# Fitting a minibinder to ribosome hibernation promoting factor

The target was ribosome hibernation promoting factor from an Acidobacteriota bacterium, a member of a family that helps hold bacterial ribosomes in an inactive state. The site comprised parts of two helices, a strand and the neighboring loops. The binder was a helical protein of 79 residues.

Target sequence: MTIDITGRHLELTPALREHAEEKISKLGRLVEDLDIHVTLAAEKHRYTCTIVARGRTGVHTGETTGDDLYATIHEAVDVLARRLRKNKTSRLSDRREGAPTIRRLEEAEPTTAEGGQA

Starting binder sequence: SDEILKKILEFLKQALKDVEKMIRAIKKALDKIEDEAKKSETFKKIEDYLHKIYHALQILKIVVYFAIQEVERERRRQR

All structures and outcomes described here are predictions from a structural model and have not been verified by experiment.

The binder's second helix supplied most of the starting interface, running from the target's Lys44 and His45, past Tyr47 and the Asp67–Tyr70 segment, to His19. Lys27 and Leu30 of the binder's first helix also reached the target. Each variant was built on and compared with the best design so far, called the current lead. All replacements were in the binder.

## The center of the interface

The binder bearing Lys61→Glu was predicted to stick to the target far worse than the starting design. Lys61, on the second helix, had formed a salt bridge with the target's Asp68, and the variant could not be placed reliably on the target. Glutamate probably turned an attraction into a repulsion. The starting design remained the lead.

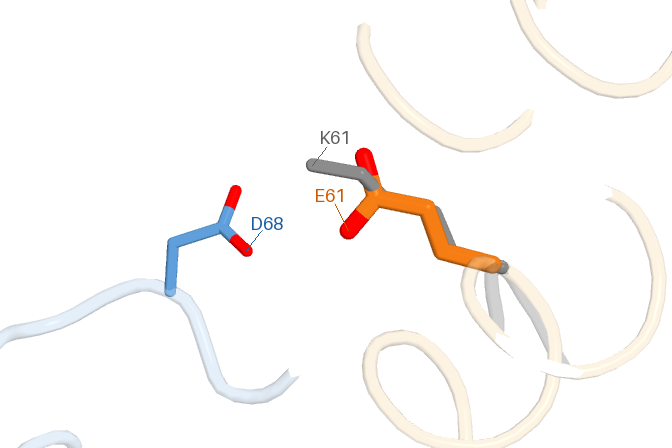
Lys61→Glu, laid onto the earlier design's pose beside the target's Asp68, with the old side chain gray, the new one orange and target residues blue. Throughout, dashed lines are the polar contacts of just the one model drawn; the description keeps to bonds found in a majority of the models.

For Phe66→Leu, the predicted change in binding was a large gain. Phenylalanine had rested against the target's His19, whereas leucine also reached Ala15 and Glu18. The binder's Gln69 gained a hydrogen bond and Arg73 a salt bridge, both to the target's Glu22, although His55 lost touch with the target's Leu10. A smaller aliphatic side chain may have let the helices settle together more closely. This variant became the lead.

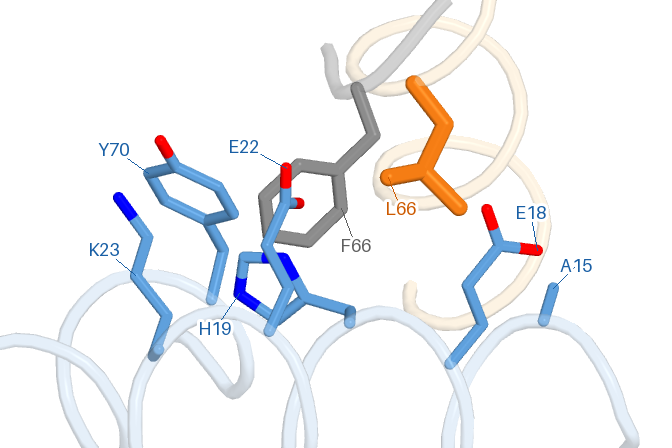
Phe66→Leu with the target's Ala15, Glu18, His19, Glu22, Lys23 and Tyr70.

Ile62→Val made the binder bind worse in the model and was not kept. Isoleucine had packed against the target's His19, Leu69 and Tyr70; valine exchanged Leu69 for Leu16. The binder's Ile59 lost its own contact with Leu16, while His55 regained the target's Leu10. One carbon smaller, valine probably filled this largely nonpolar hollow less well.

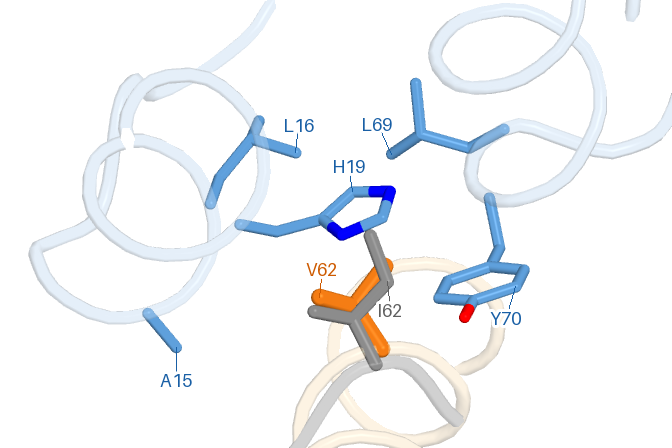
Ile62→Val among the target's Ala15, Leu16, His19, Leu69 and Tyr70.

The form carrying Leu30→Gln and Lys61→Asn was expected to grip the target far less tightly, and the lead stood. No dependable complex emerged. Leu30 had lain against the target's His45, and Lys61 had paired with its Asp68, so a nonpolar side chain and a positive charge were removed together. This variant could not separate their effects.

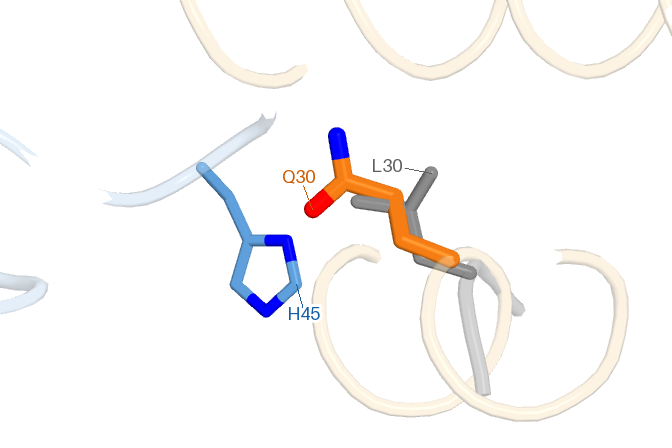
Leu30→Gln, laid onto the earlier design's pose beside the target's His45.

With Leu66→Trp, the binder was predicted to hold the target far worse than the current lead. Of leucine's target partners, Ala15, Glu18 and His19, tryptophan kept only Glu18. The binder's Gln69 lost its hydrogen bond to the target's Glu22, though His55 again reached the target's Leu10. Like the earlier phenylalanine, the ring seemed too bulky to sit well against this helix. Leucine stayed.

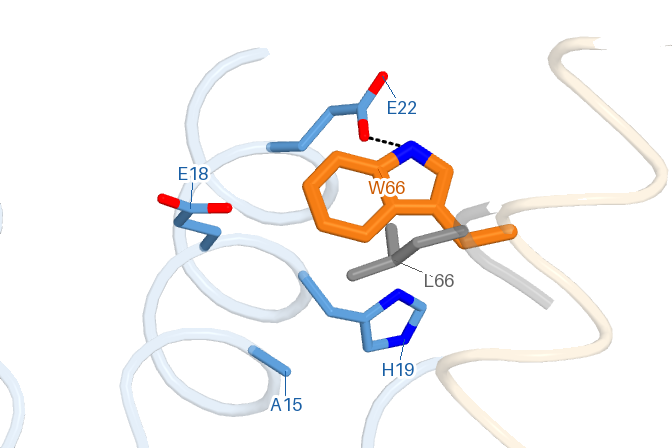
Leu66→Trp with the target's Ala15, Glu18, His19 and Glu22.

The computed result for Tyr65→Phe was essentially no change in binding, so the lead kept tyrosine. Both rings packed against the target's Tyr70, suggesting that the hydroxyl group at this binder position added little.

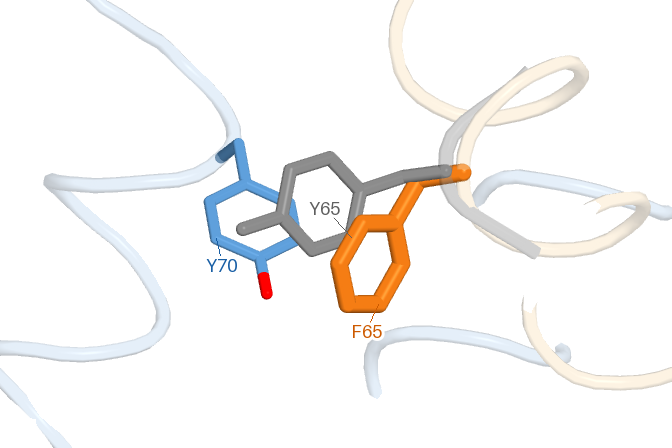
Tyr65→Phe beside the target's Tyr70.

Together, Leu30→Val and Ile62→Tyr made predicted binding far worse, and both were discarded. Valine lacked leucine's contact with the target's His45. Tyrosine kept isoleucine's partners, added the target's Leu16 and hydrogen-bonded to its His19. Elsewhere, the binder's His55 gained the target's Leu10, but His51, Leu66 and Gln69 lost their contacts with the target's His45, Ala15 and Glu22, respectively. A large central ring may have pried both ends loose, although the shorter residue at position 30 could also have been responsible.

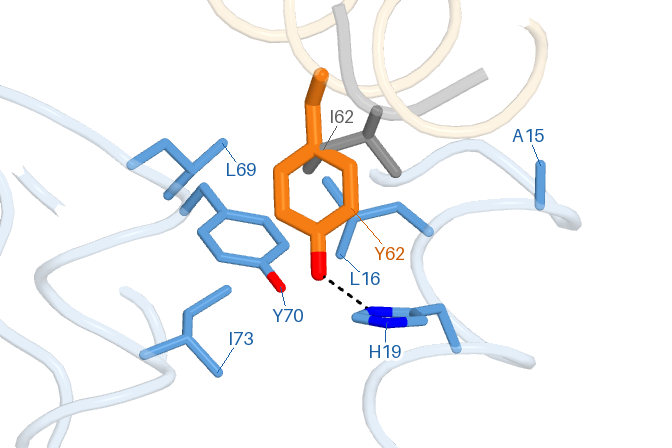
Ile62→Tyr among the target's Ala15, Leu16, His19, Leu69, Tyr70 and Ile73.

The Ile59→Asn form was predicted to grip less tightly and was set aside. Isoleucine had packed against the target's Leu16, whereas asparagine only grazed Thr13, Leu16 and Leu69. The binder's Ile62 picked up the target's Ala15. A polar amide was probably a poor substitute for a hydrocarbon beside these leucines.

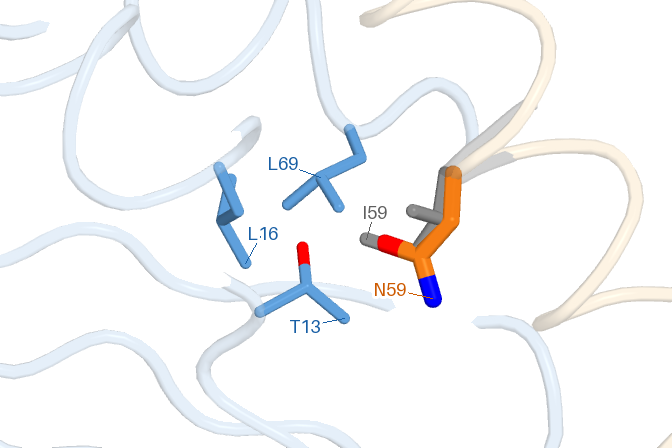
Ile59→Asn near the target's Thr13, Leu16 and Leu69.

## The surface around the target's Asp67 and Asp68

The binder bearing Lys27→Glu, Lys61→Glu and Tyr65→Leu was expected to stick far worse than the current lead, which was retained. The model found no convincing arrangement for the pair. The lysines had formed salt bridges with the target's Asp67 and Asp68, and the tyrosine had packed against its Tyr70. Acids facing acids offered a likely explanation, but Lys61→Glu had been very damaging alone, so little could be concluded about the other replacements.

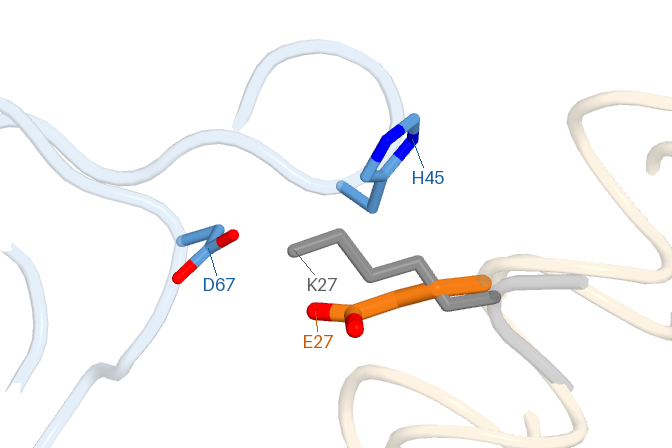
Lys27→Glu, laid onto the earlier design's pose near the target's His45 and Asp67.

For Leu30→Phe, Tyr54→Thr and Lys61→Arg together, the prediction was a large loss of binding, and none was carried forward. The binder's position on the target became uncertain. Threonine removed a ring that had packed against the target's His45 and Tyr47 and hydrogen-bonded to the Asp67 backbone. Phenylalanine added bulk where leucine had met His45, and arginine preserved the charge facing the target's Asp68 but altered its shape. Any of these could have contributed.

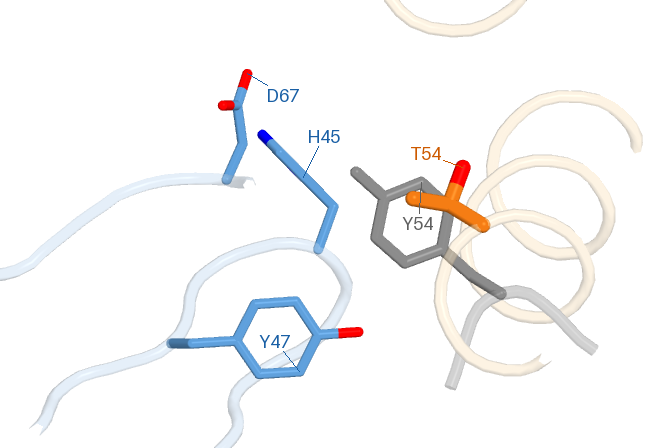
Tyr54→Thr with the target's His45, Tyr47 and Asp67.

Lys61→Asn alone made the binder bind far worse in the model, leaving the lead unchanged. Again there was no trustworthy complex. Asparagine is short and neutral, so losing lysine's salt bridge to the target's Asp68 appeared costly even without added repulsion. This replacement was sufficient to explain the earlier result in combination with Leu30→Gln.

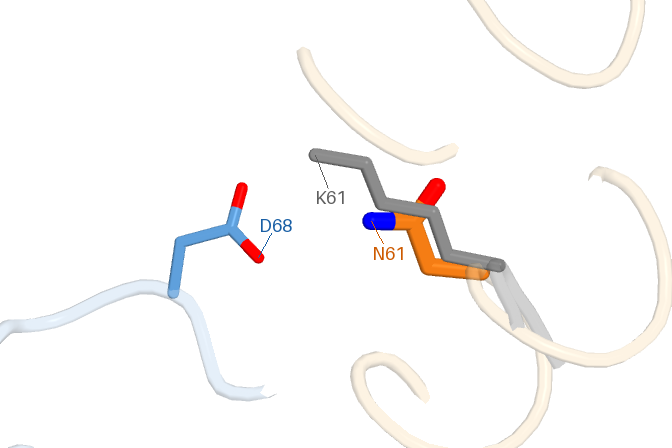
Lys61→Asn beside the target's Asp68.

The Tyr54→Phe form was computed to grip about as tightly as the current lead and did not displace it. Phenylalanine kept the packing against the target's His45 and Tyr47 but could not hydrogen-bond to the Asp67 backbone. The ring thus seemed to matter more than its hydroxyl group.

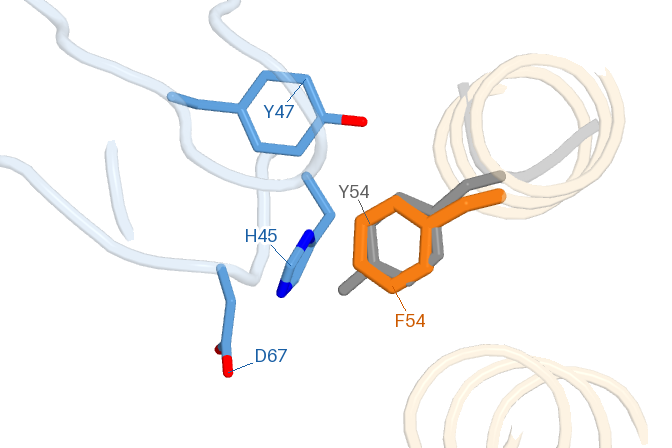
Tyr54→Phe with the target's His45, Tyr47 and Asp67.

Carrying Lys27→Gly and Ile62→Leu, the binder was predicted to stick far worse, and the variant was dropped. It had no well-defined placement. Glycine removed the side chain that paired with the target's Asp67 and may have destabilized the first helix. Leucine changed the branching of the residue that had nestled against the target's His19, Leu69 and Tyr70. Their separate costs were unresolved.

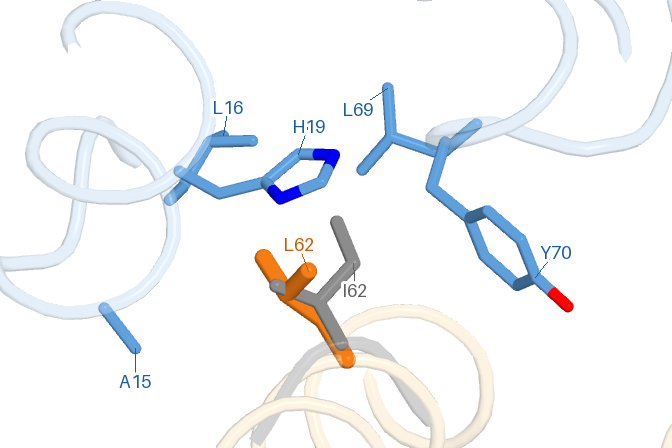
Ile62→Leu among the target's Ala15, Leu16, His19, Leu69 and Tyr70.

## Along the binder's second helix

The predicted effect of Phe43→Ala with His55→Tyr was a gain in binding, and this variant became the lead. Position 43 made no lasting contact with the target in either form. His55 had packed against the target's Tyr47 and hydrogen-bonded to it and to the Lys44 backbone. Tyrosine gave up those bonds, packed against the target's Leu10, Tyr47 and Leu69, and hydrogen-bonded to its Glu11 backbone. The larger side chain plausibly filled this space better, though an indirect effect of Ala43 could not be excluded.

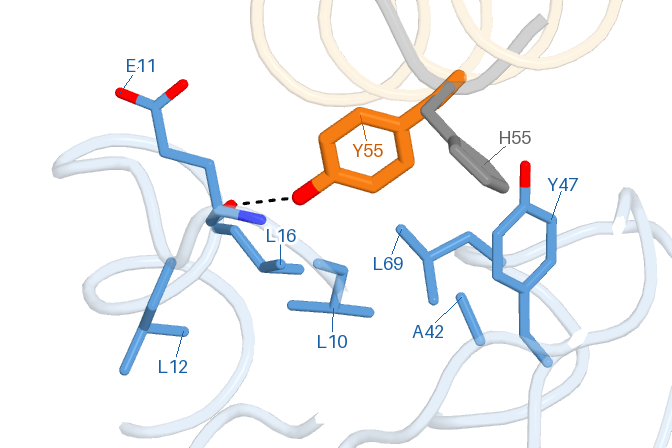
His55→Tyr among the target's Leu10, Glu11, Leu12, Leu16, Ala42, Tyr47 and Leu69.

Tyr65→Lys and Glu70→Lys together made the binder bind better in the model, and both entered the lead. Lys65 still packed against the target's Tyr70, as lysine's long hydrocarbon stem allows. The binder's Glu70 had made no consistent contact, whereas Lys70 formed a salt bridge with the target's Glu18. Added positive charge probably suited this acidic surface, but neither replacement was tested alone.

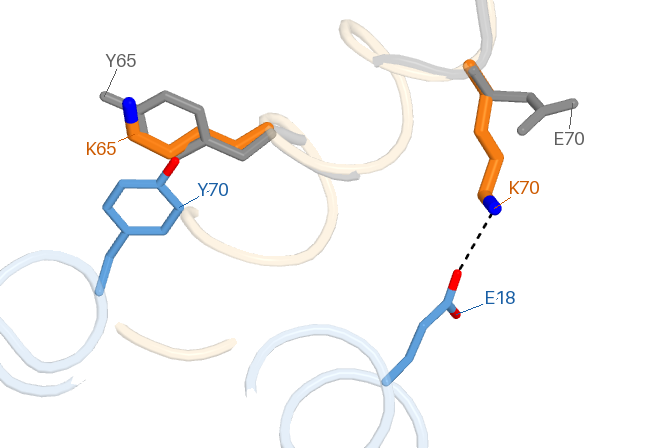
Tyr65→Lys and Glu70→Lys with the target's Glu18 and Tyr70.

The form with Leu66→Val and Arg73→Asn was expected to grip about as tightly as the current lead, which stayed in place. Valine kept the target's His19 but lost Ala15 and Glu18. Asparagine lacked arginine's salt bridge to the target's Glu22, and the binder's Lys70 lost its bridge to Glu18. The contacts did not explain why this cost so little, and the result cautioned against treating either bridge as essential.

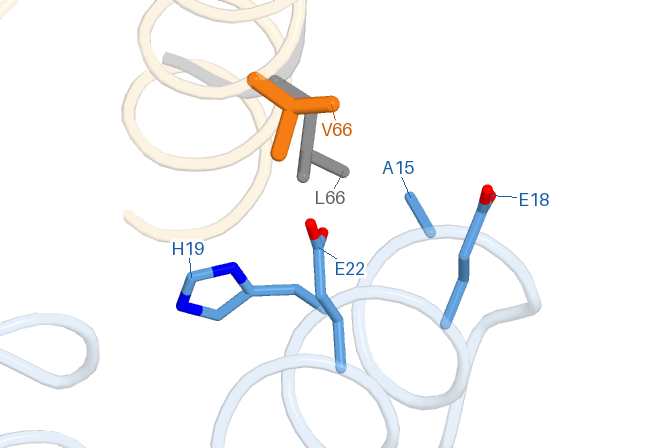
Leu66→Val with the target's Ala15, Glu18, His19 and Glu22.

The binder bearing Ile62→Leu alone was predicted to stick worse than the current lead, so isoleucine remained. Leucine kept the target's His19, Leu69 and Tyr70 but traded Ala15 for Leu16. Because the two side chains are the same size, the hollow appeared sensitive to shape. The loss was milder than with Lys27→Gly included, hinting that glycine had added to the damage, although the lead had since changed.

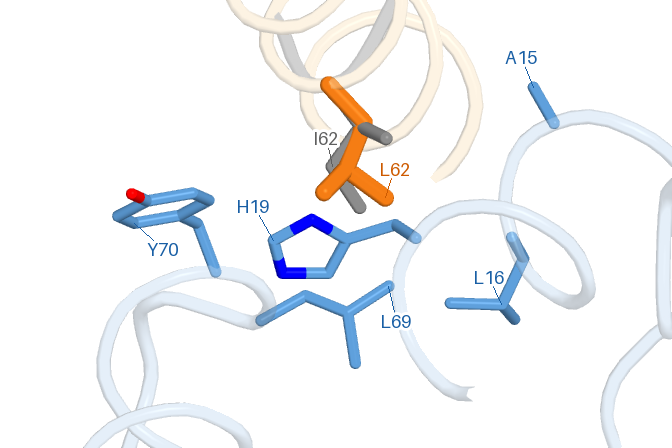
Ile62→Leu among the target's Ala15, Leu16, His19, Leu69 and Tyr70.

For His51→Thr, Gln69→Met and Arg79→Gln together, the computed result was a gain in binding, and all were kept. Threonine, like histidine, lay against the target's Lys44. Gln69 had by then only brushed the target's Glu22 and Tyr70, whereas methionine packed against Glu22. Position 79, at the binder's tail, had no persistent contact before or after. The binder's Glu47 gained a salt bridge with the target's Lys44 and Lys27 packed against its Asp67, while Tyr55 lost the target's Leu69. A closer fit at both ends may have helped, but no single replacement could be credited.

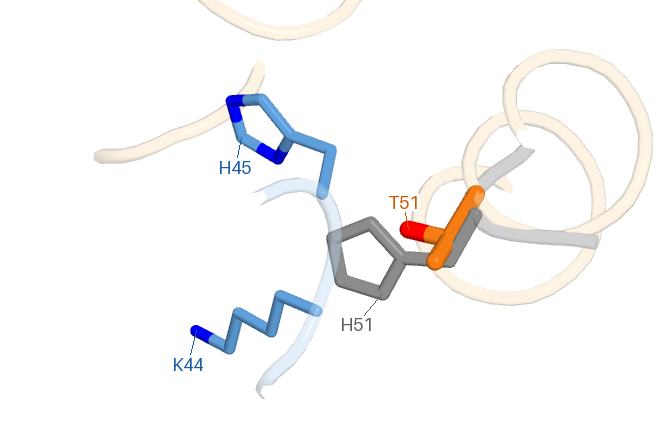
His51→Thr beside the target's Lys44 and His45.

## The assembled interface

That variant was the best overall, with a confidently modelled interface and far better predicted binding than the starting design. It carried Phe43→Ala, His51→Thr, His55→Tyr, Tyr65→Lys, Phe66→Leu, Gln69→Met, Glu70→Lys and Arg79→Gln.

Final binder sequence: SDEILKKILEFLKQALKDVEKMIRAIKKALDKIEDEAKKSETAKKIEDYLTKIYYALQILKIVVKLAIMKVERERRRQQ

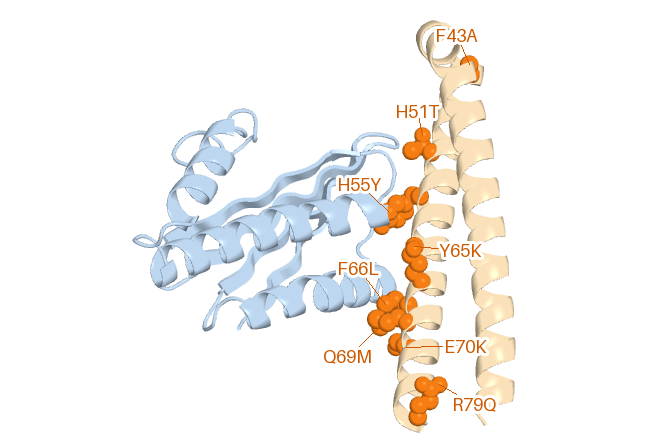
The final complex, with the target pale blue, the binder pale orange and side chains that differ from the start shown as orange spheres.

## What the target asks of a binder

The predictions favored a lysine at binder position 61, facing the target's Asp68, and closely fitted aliphatic side chains nearby: isoleucine at 59 against the target's Leu16, isoleucine at 62 against its His19, Leu69 and Tyr70, and leucine at 66 against its first helix. Valine at 66 was tolerated in one combination.

Near the target's Tyr47, the models accepted either tyrosine or phenylalanine at binder position 54 and favored the design with tyrosine at 55. The binder's Gln58 hydrogen-bonded to the backbone of the target's Asp67 and Leu69 in both the starting and final designs, but was never varied. Lys27 and Leu30 were changed only in combinations, all unfavorable, so retaining them was the cautious choice. The edges seemed more permissive, with designs bearing Thr51, Lys65, Met69 and Lys70 favored.

The predictions argued against an acidic or short neutral residue at binder position 61, a polar residue at 59, a change of size or branching at 62, and an aromatic ring at 66.